The binder covers a surface of β-strands and adjoining loops on a DUF4249 family protein from Maribacter, where aromatic and aliphatic side chains lie among acidic ones. The binder is a nanobody (VHH) of 114 residues. Every structure and binding outcome described here is a computational prediction, not a measurement.

Target sequence: MKKIYLLFLVPFLFSFQCEDEIDPLYSSEFYIQNNSSIQLIWLNVDMEEIPIESMSDQFIGVSTDKDFLVPPSKTLAFNAITLYKKERSGDLTMVYLQRPIEDNLWSFDKLSQYEGIYQLIITNASLAP

Starting nanobody sequence: QVQLVETGGGLVQPGGSLRLSCTASGFTSNYRLMTWYRQAPGKQRELVAVIDVVTNVKNYTDSVRGRFTISRDNTKNMVYLQMNSLKPEDTAVYYCNVRRSKSWGQGTQVTVSS

Predicted starting complex, target first:
């Protein structure tokens, strides 16, 4: 008399995911946050005029490094921040300049060990008359 | 979840050009940054180019600035990387991604060799 063994074996696969060899690069993102009441015009490194609406932000650059979150004073994405207002005539009037870049003027939000955001927060008080 | 398919890689001689394409699907939120990365054998994945999809502002790592151009066709939901003046050191697998996505496509191999 043969015994029939019905073996319900669900193979438990030890899926050992090797810890990823990928060393993430440290990544810093840079933004201008326009908390003023007016539209600003950002003149970027390519001499493009980028409008930044009141109460909005604008991406202005990114930097990566193998060892640390690159601060605004060390990024290669820009070396100055220049903002204008547009007059009714269409002329641009400079209302903000940061040259050299000063890290203590930027807010920093560390999203993770490897990711951070720097924001330059512009208010009406930040702007030249 | 974002799903990414990279195409357009190949073998090219130094000084040559290639255009990479990225088809991205599954966009469910207001992401801002689309990014090209590359990874050569034995090296860390490195950023190549970034585009802000709202304002079309672009940024590049210094090693490719002036040679590569990132662009997006919103009507086709595609991102491109035009690579000109290719050098042997540009040899890598190229990936596109949205910023902070944990999902990666297969990438597309670019080989620059004489």
């Amino acid at each position: 008399m043969k015994k029939i063994y019905l073996l319900f074996l669900v193979p438990f696969l030890f899926s050992f995911q090797c810890e990823d060899e990928i060393d993430p690069l440290y990544s810093s993102e840079f933004y201008i946050q326009n908390n003023s009441s007016i539209q600003l015009i950002w003149l970027n490194v390519d001499m493009e005029e980028i409008p930044i609406e009141s109460m909005s932000d604008q991406f202005i650059g990114v930097s990566t490094d193998k060892d640390f979150l690159v601060p605004p004073s060390k990024t290669l994405a820009f070396n100055a921040i220049t903002l204008y207002k547009k007059e009714r005539s269409g002329d641009l009037t400079m209302v903000y300049l940061q040259r050299p870049i000063e890290d203590n003027l930027w807010s920093f939000d560390k999203l993770s060990q490897y990711e951070g955001i720097y924001q330059l927060i512009i208010t009406n008080a930040s702007l030249a008359p | 979840q974002v799903q990414l398919v990279e195409t357009g890689g190949g073998l090219v001689q130094p000084g040559g050009s290639l255009r990479l394409s990225c088809t991205a699907s599954g966009f469910t939120s207001n992401y801002r940054l689309m990014t090209w990365y590359r990874q050569a054998p034995g090296k860390q994945r490195e950023l190549v180019a970034v585009i802000d999809v709202v304002t079309n502002v672009k940024n590049y790592t210094d090693s490719v600035r002036g040679r590569f151009t990132i662009s997006r066709d919103n009507t086709k939901n595609m991102v491109y990387l035009q690579m000109n003046s290719l050098k042997p050191e540009d040899t890598a697998v190229y990936y596109c991604n949205v910023r902070r996505s944990k999902s990666w496509g297969q990438g597309t191999q670019v080989t620059v060799s004489s």

Residues are numbered sequentially along each chain, not by an antibody scheme. Edits are always in the binder, and each variant is compared with the baseline, the best design up to that point.

In the starting model, binder residues L33, V50 and N59 gather around target F59, while binder L47 rests against target V62 and binder V57 against target W42 and I50. Polar contacts border this patch. Binder R32 forms a salt bridge with target D57, binder D52 and T55 hydrogen-bond to target Q58, and binder R99 and R100 both pair with target E29.

R99H, when placed in the baseline, leaves predicted binding to the target about where it was. This CDR3 arginine forms a hydrogen bond with target S27 as well as its salt bridge with E29. Histidine gives up both, but lies against E29 and hydrogen-bonds to it. A full positive charge therefore seems unnecessary here, perhaps because binder R100 already pairs with the same glutamate. The edit is not carried forward.

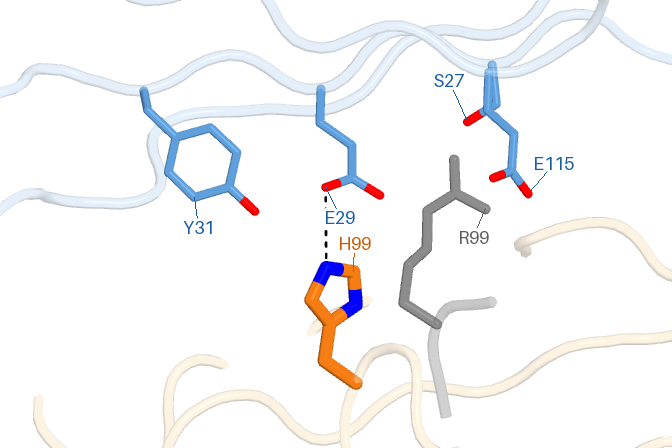
R99H near target S27, E29, Y31 and E115, with the old side chain in gray, the new one in orange and target residues in blue. Here and below, any dashes link polar atoms that lie close in one sampled model; the text goes by what most predictions agree on, which may be fewer bonds.

Predicted binding to the target under L33F is severely impaired. In the baseline, this CDR1 leucine makes a nonpolar contact with target F59, whereas the variant cannot be placed on the target with confidence. Phenylalanine is also hydrophobic, but its larger, rigid ring may not fit the space that leucine fills.

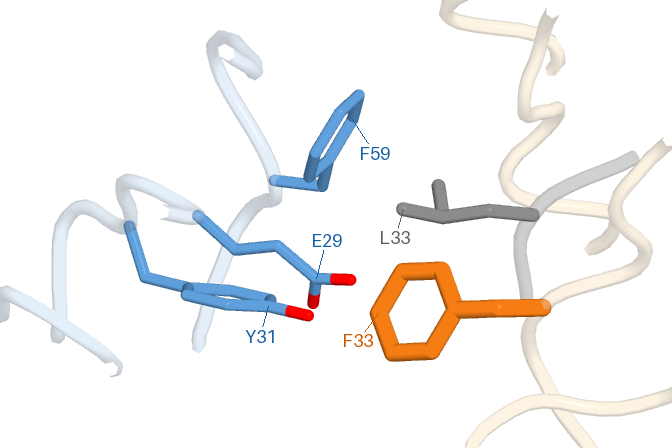
L33F beside target E29, Y31 and F59.

Relative to the baseline, L33I/R100T makes the predicted interaction with the target weaker. Isoleucine still meets target F59, but threonine in CDR3 replaces neither the salt bridge of R100 with target E29 nor its contact with target L111. The pose shifts: binder Q44 reaches target K66, while binder D52 loses its hydrogen bond to target Q58 and binder N59 leaves target F59. Removal of the arginine is a plausible cause, although the change in branching at position 33 may also contribute.

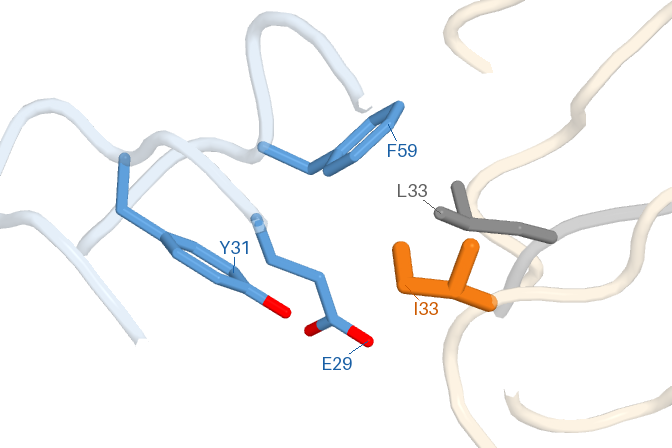
L33I, from the L33I/R100T variant, beside target E29, Y31 and F59.

The R32P/R99Y variant is expected to lose much of its affinity for the target, and no reliable complex emerges. The edits remove the CDR1 salt bridge with target D57 and the CDR3 arginine that engages target S27 and E29. Proline also restricts the backbone and could distort CDR1, while tyrosine adds bulk. Their separate effects are unresolved.

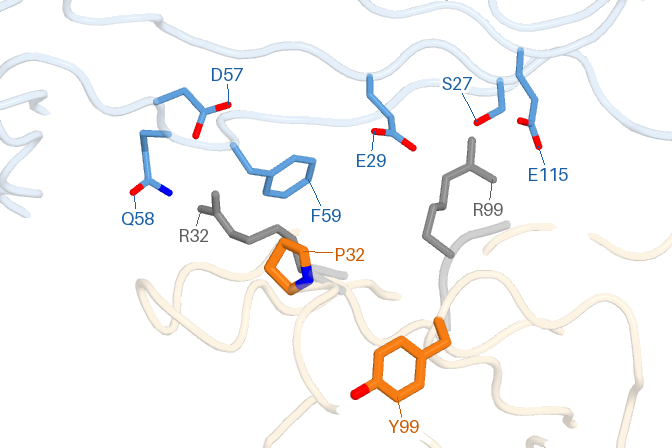
R32P/R99Y laid onto the baseline pose, near target S27, E29, D57, Q58, F59 and E115.

Per the model, R32N/V50W probably impairs recognition of the target severely, again leaving the binder without a dependable placement. Asparagine cannot reproduce the ionic pairing of R32 with target D57. In CDR2, tryptophan puts a large ring system where a compact valine meets target F59. Lost charge, crowding or both could account for the result.

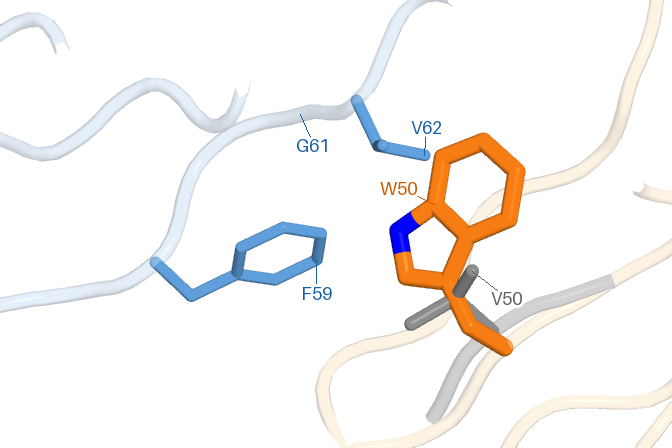
V50W, from the R32N/V50W variant laid onto the baseline pose, beside target F59, G61 and V62.

V50R, introduced into the baseline, shifts predicted binding unfavorably. Arginine keeps the contact that valine makes with target F59 and adds a salt bridge to target E29. Elsewhere, binder Q44 meets target I22 and binder T61 hydrogen-bonds to target T64. These additions bring no net benefit, possibly because confining a long, charged side chain beside a nonpolar patch costs more than the salt bridge returns.

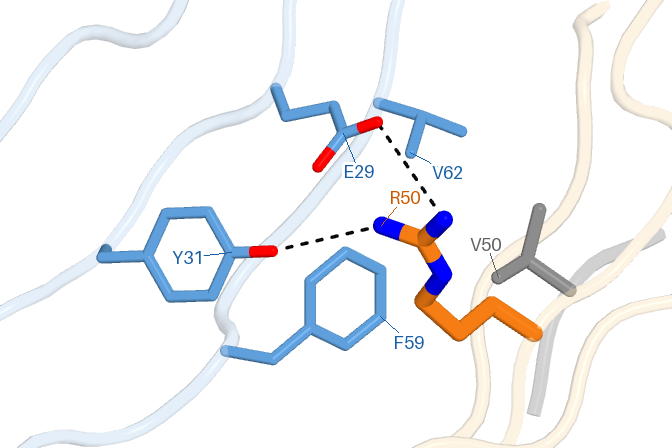
V50R among target E29, Y31, F59 and V62.

Modelled binding under V57I is impaired. At this CDR2 position, valine and isoleucine both lie against target W42 and I50, so the contacts do not explain the decline. The extra carbon may simply be hard to accommodate. The starting design remains the baseline.

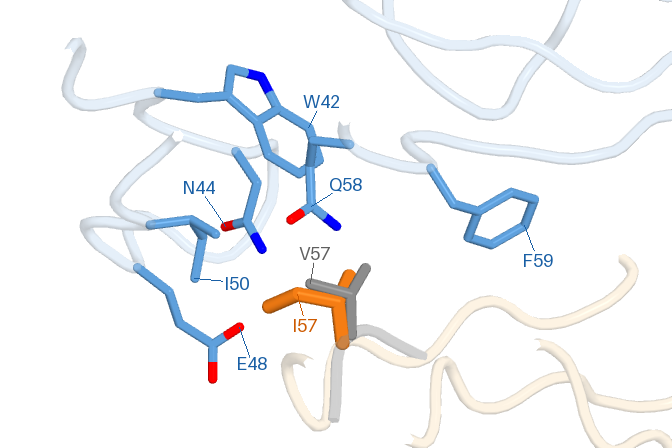
V57I with target W42, I50 and neighboring residues.

Relative to the baseline, N30G/N59Q makes the predicted interaction much stronger. Position 30 in CDR1 has no persistent target contact as either asparagine or glycine. In CDR2, binder N59 lies against target F59 and G61, whereas glutamine lies against G61 and V62 and hydrogen-bonds to the V62 backbone. The pose shifts, bringing binder Y37 onto target L25 and binder Q44 onto target K66, while the hydrogen bond from binder D52 to target Q58 is lost.

Glutamine is one methylene longer than asparagine, which plausibly lets its amide reach the backbone farther along the target strand. Glycine could also help by freeing the CDR1 backbone, so the gain belongs to the pair. Both edits enter the baseline.

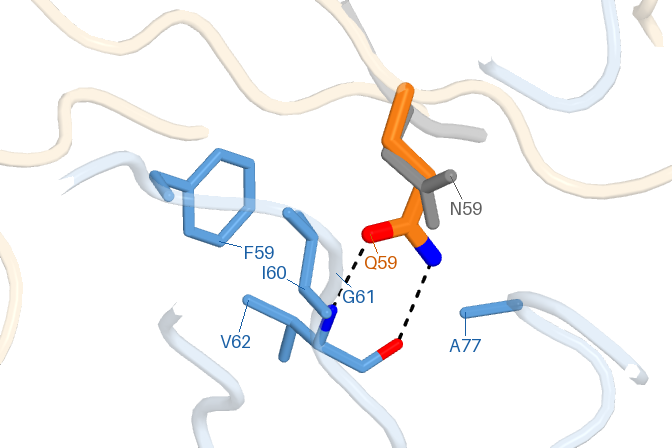
N59Q, from the N30G/N59Q variant, along target F59, I60, G61 and V62, with A77 nearby.

The L33Y/Q59R variant is predicted to lose affinity sharply and has no trustworthy bound arrangement. In the current baseline, binder L33 touches target E29 as well as F59, and binder Q59 bonds to the backbone of target V62. Tyrosine may crowd the first site, as suspected for phenylalanine, but replacing the neutral amide with a longer, charged arginine could be disruptive too.

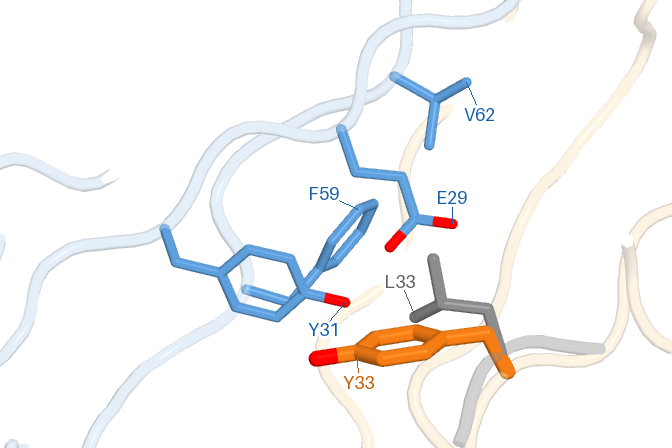
L33Y, from the L33Y/Q59R variant laid onto the baseline pose, beside target E29, Y31, F59 and V62.

According to the model, V54R probably enhances recognition of the target. Valine at this CDR2 position makes no sustained contact. Arginine reaches target D57, forming a salt bridge with its side chain and a hydrogen bond with its backbone, and binder Q44 also picks up a contact with target D23. A long, basic side chain appears to suit this position because it can span the gap to an acidic partner. V54R joins the baseline.

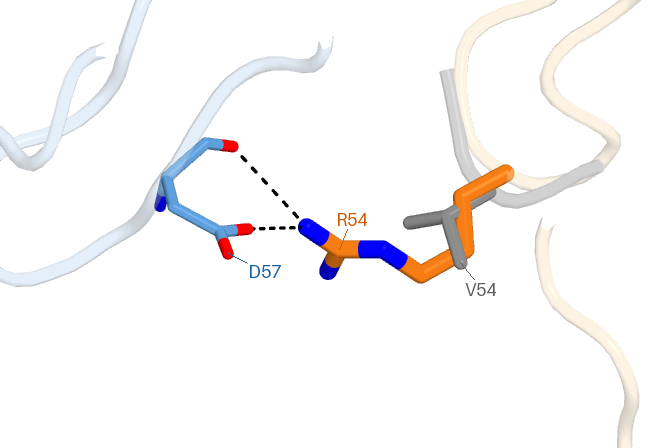
V54R beside target D57.

R99N, when placed in this baseline, shifts predicted binding favorably. The hydrogen bond to target S27 and the salt bridge to target E29 disappear, leaving asparagine only grazing E29, and binder Q44 loses its contact with target D23. The contacts do not account for the improvement. One possibility is that a second flexible arginine beside binder R100 costs more to hold in place than it contributes. R99N is carried forward.

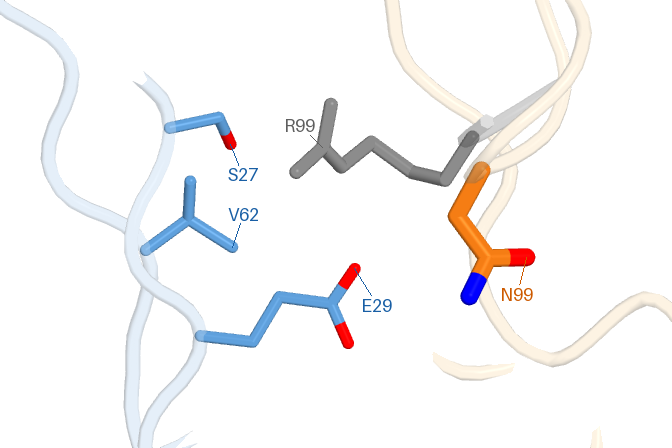
R99N near target S27, E29 and V62.

Predicted binding under L33W/R54G is greatly impaired. Tryptophan retains the leucine's contacts with target E29 and F59 and extends to target V62, while glycine abandons target D57. Binder R32 gains a contact with target Y31 and a hydrogen bond to the D57 backbone, and binder V57 touches target W42. These gains apparently fail to offset the missing arginine, the added bulk or both.

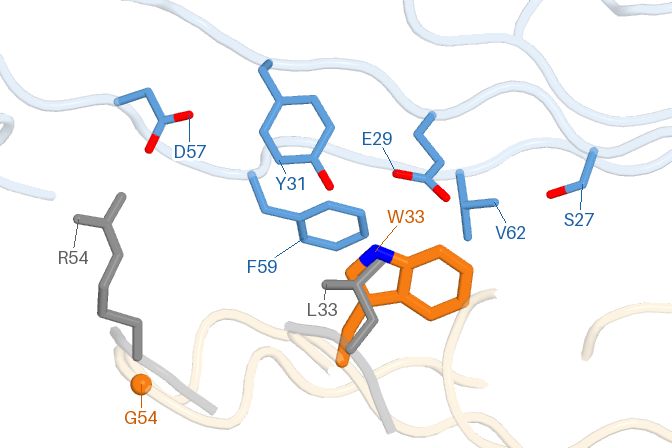
L33W/R54G with target S27, E29, Y31, D57, F59 and V62.

Compared with the baseline, L33A/R54V makes the computed interaction much weaker. Alanine still touches target F59 but no longer reaches E29, and valine cannot engage target D57. New contacts form between binder R45 and target L25, binder D52 and target Q58, and binder N99 and target E29. Reverting position 54 undoes an earlier gain, and alanine may leave space unfilled at position 33, though its share of the loss is unknown.

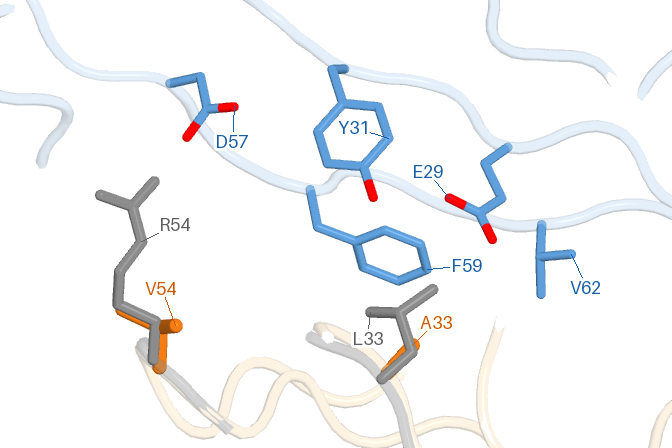
L33A/R54V with target E29, Y31, D57, F59 and V62.

The R54I/Q59N variant is expected to lose a great deal of affinity. Isoleucine forms no lasting contact in place of the arginine's bonds to target D57. Asparagine loses the hydrogen bond to the target V62 backbone and only brushes target I60, G61 and A77, and the pose shifts. The two edits together seem to loosen CDR2 at separate points of attachment.

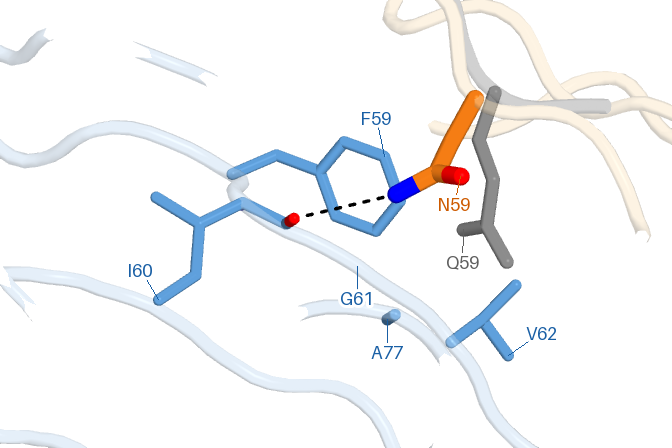
Q59N, from the R54I/Q59N variant, near target F59, I60, G61, V62 and A77.

Per the model, N99G probably leaves recognition of the target intact. Asparagine has only a marginal contact with target E29, and glycine has no regular partner. The similar outcome suggests that the benefit of R99N comes from removing arginine more than from adding an amide. The baseline keeps N99.

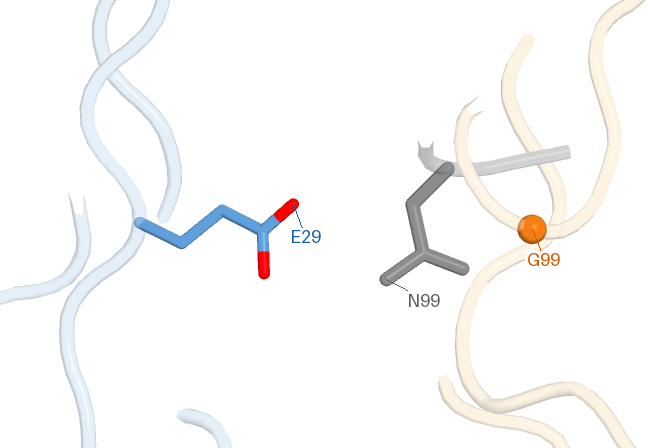
N99G near target E29.

Q59N, placed alone in the baseline, shifts predicted binding unfavorably. Asparagine hydrogen-bonds to the backbone of target I60, replacing the glutamine's backbone bond to V62 and its contacts with G61 and V62. With binder G30 unchanged, this variant shows that glutamine contributes in its own right, probably through its reach. The decline is milder than with R54I/Q59N, consistent with an additional cost of losing R54.

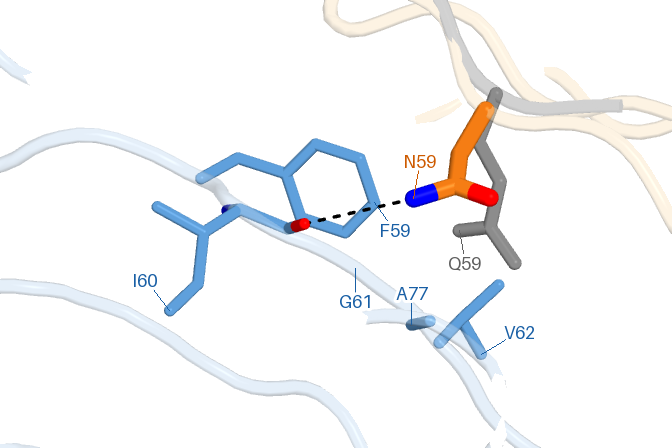
Q59N along target F59, I60, G61 and V62, with A77 nearby.

Modelled binding under L33R is severely impaired. Arginine preserves the leucine's contacts with target E29 and F59, adding a salt bridge to E29 and a hydrogen bond to target Y31, while binder V57 meets target W42. The contacts alone do not explain the loss. Together with L33F, the result suggests a site with little room for larger side chains, where a confined charge may carry a further penalty.

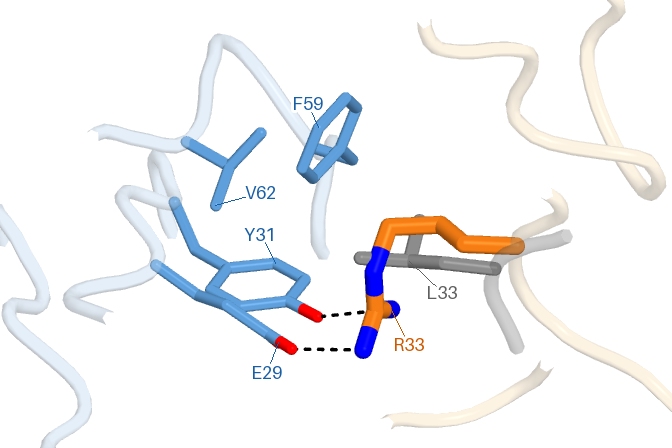
L33R among target E29, Y31, F59 and V62.

The best design overall is the last baseline, carrying N30G/V54R/N59Q/R99N. Its interface is modelled with confidence, and its predicted binding is far better than that of the starting design.

Final nanobody sequence: QVQLVETGGGLVQPGGSLRLSCTASGFTSGYRLMTWYRQAPGKQRELVAVIDVRTNVKQYTDSVRGRFTISRDNTKNMVYLQMNSLKPEDTAVYYCNVNRSKSWGQGTQVTVSS

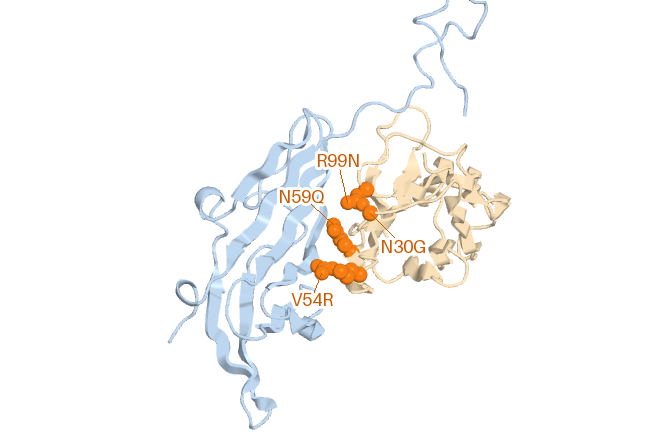
The final complex, with the target in pale blue, the binder in pale orange and the side chains that differ from the start as orange spheres.

The predictions favor a binder that covers target F59, V62 and I50 with modestly sized aliphatic side chains: leucine at binder position 33 and valine at 50 and 57. At binder position 59 they favor glutamine, which reaches the target V62 backbone where asparagine falls short. Framework residues extend the interface, with binder Y37 at target L25, Q44 at K66, L47 at V62 and T64, and R65 at D46, although none is tested by an edit.

Around this center, the predictions favor arginines paired with acidic target residues, namely binder R54 and R32 with D57 and binder R100 with E29. The support is direct for R54, while R32 and R100 are changed only alongside other edits. Position 99 is better served by a small, neutral residue such as asparagine or glycine. The changes to avoid are added bulk at binder positions 33, 50 and 57 and loss of R54 or Q59. Arginine at 33 or 50 is disfavored even though it forms a salt bridge with target E29.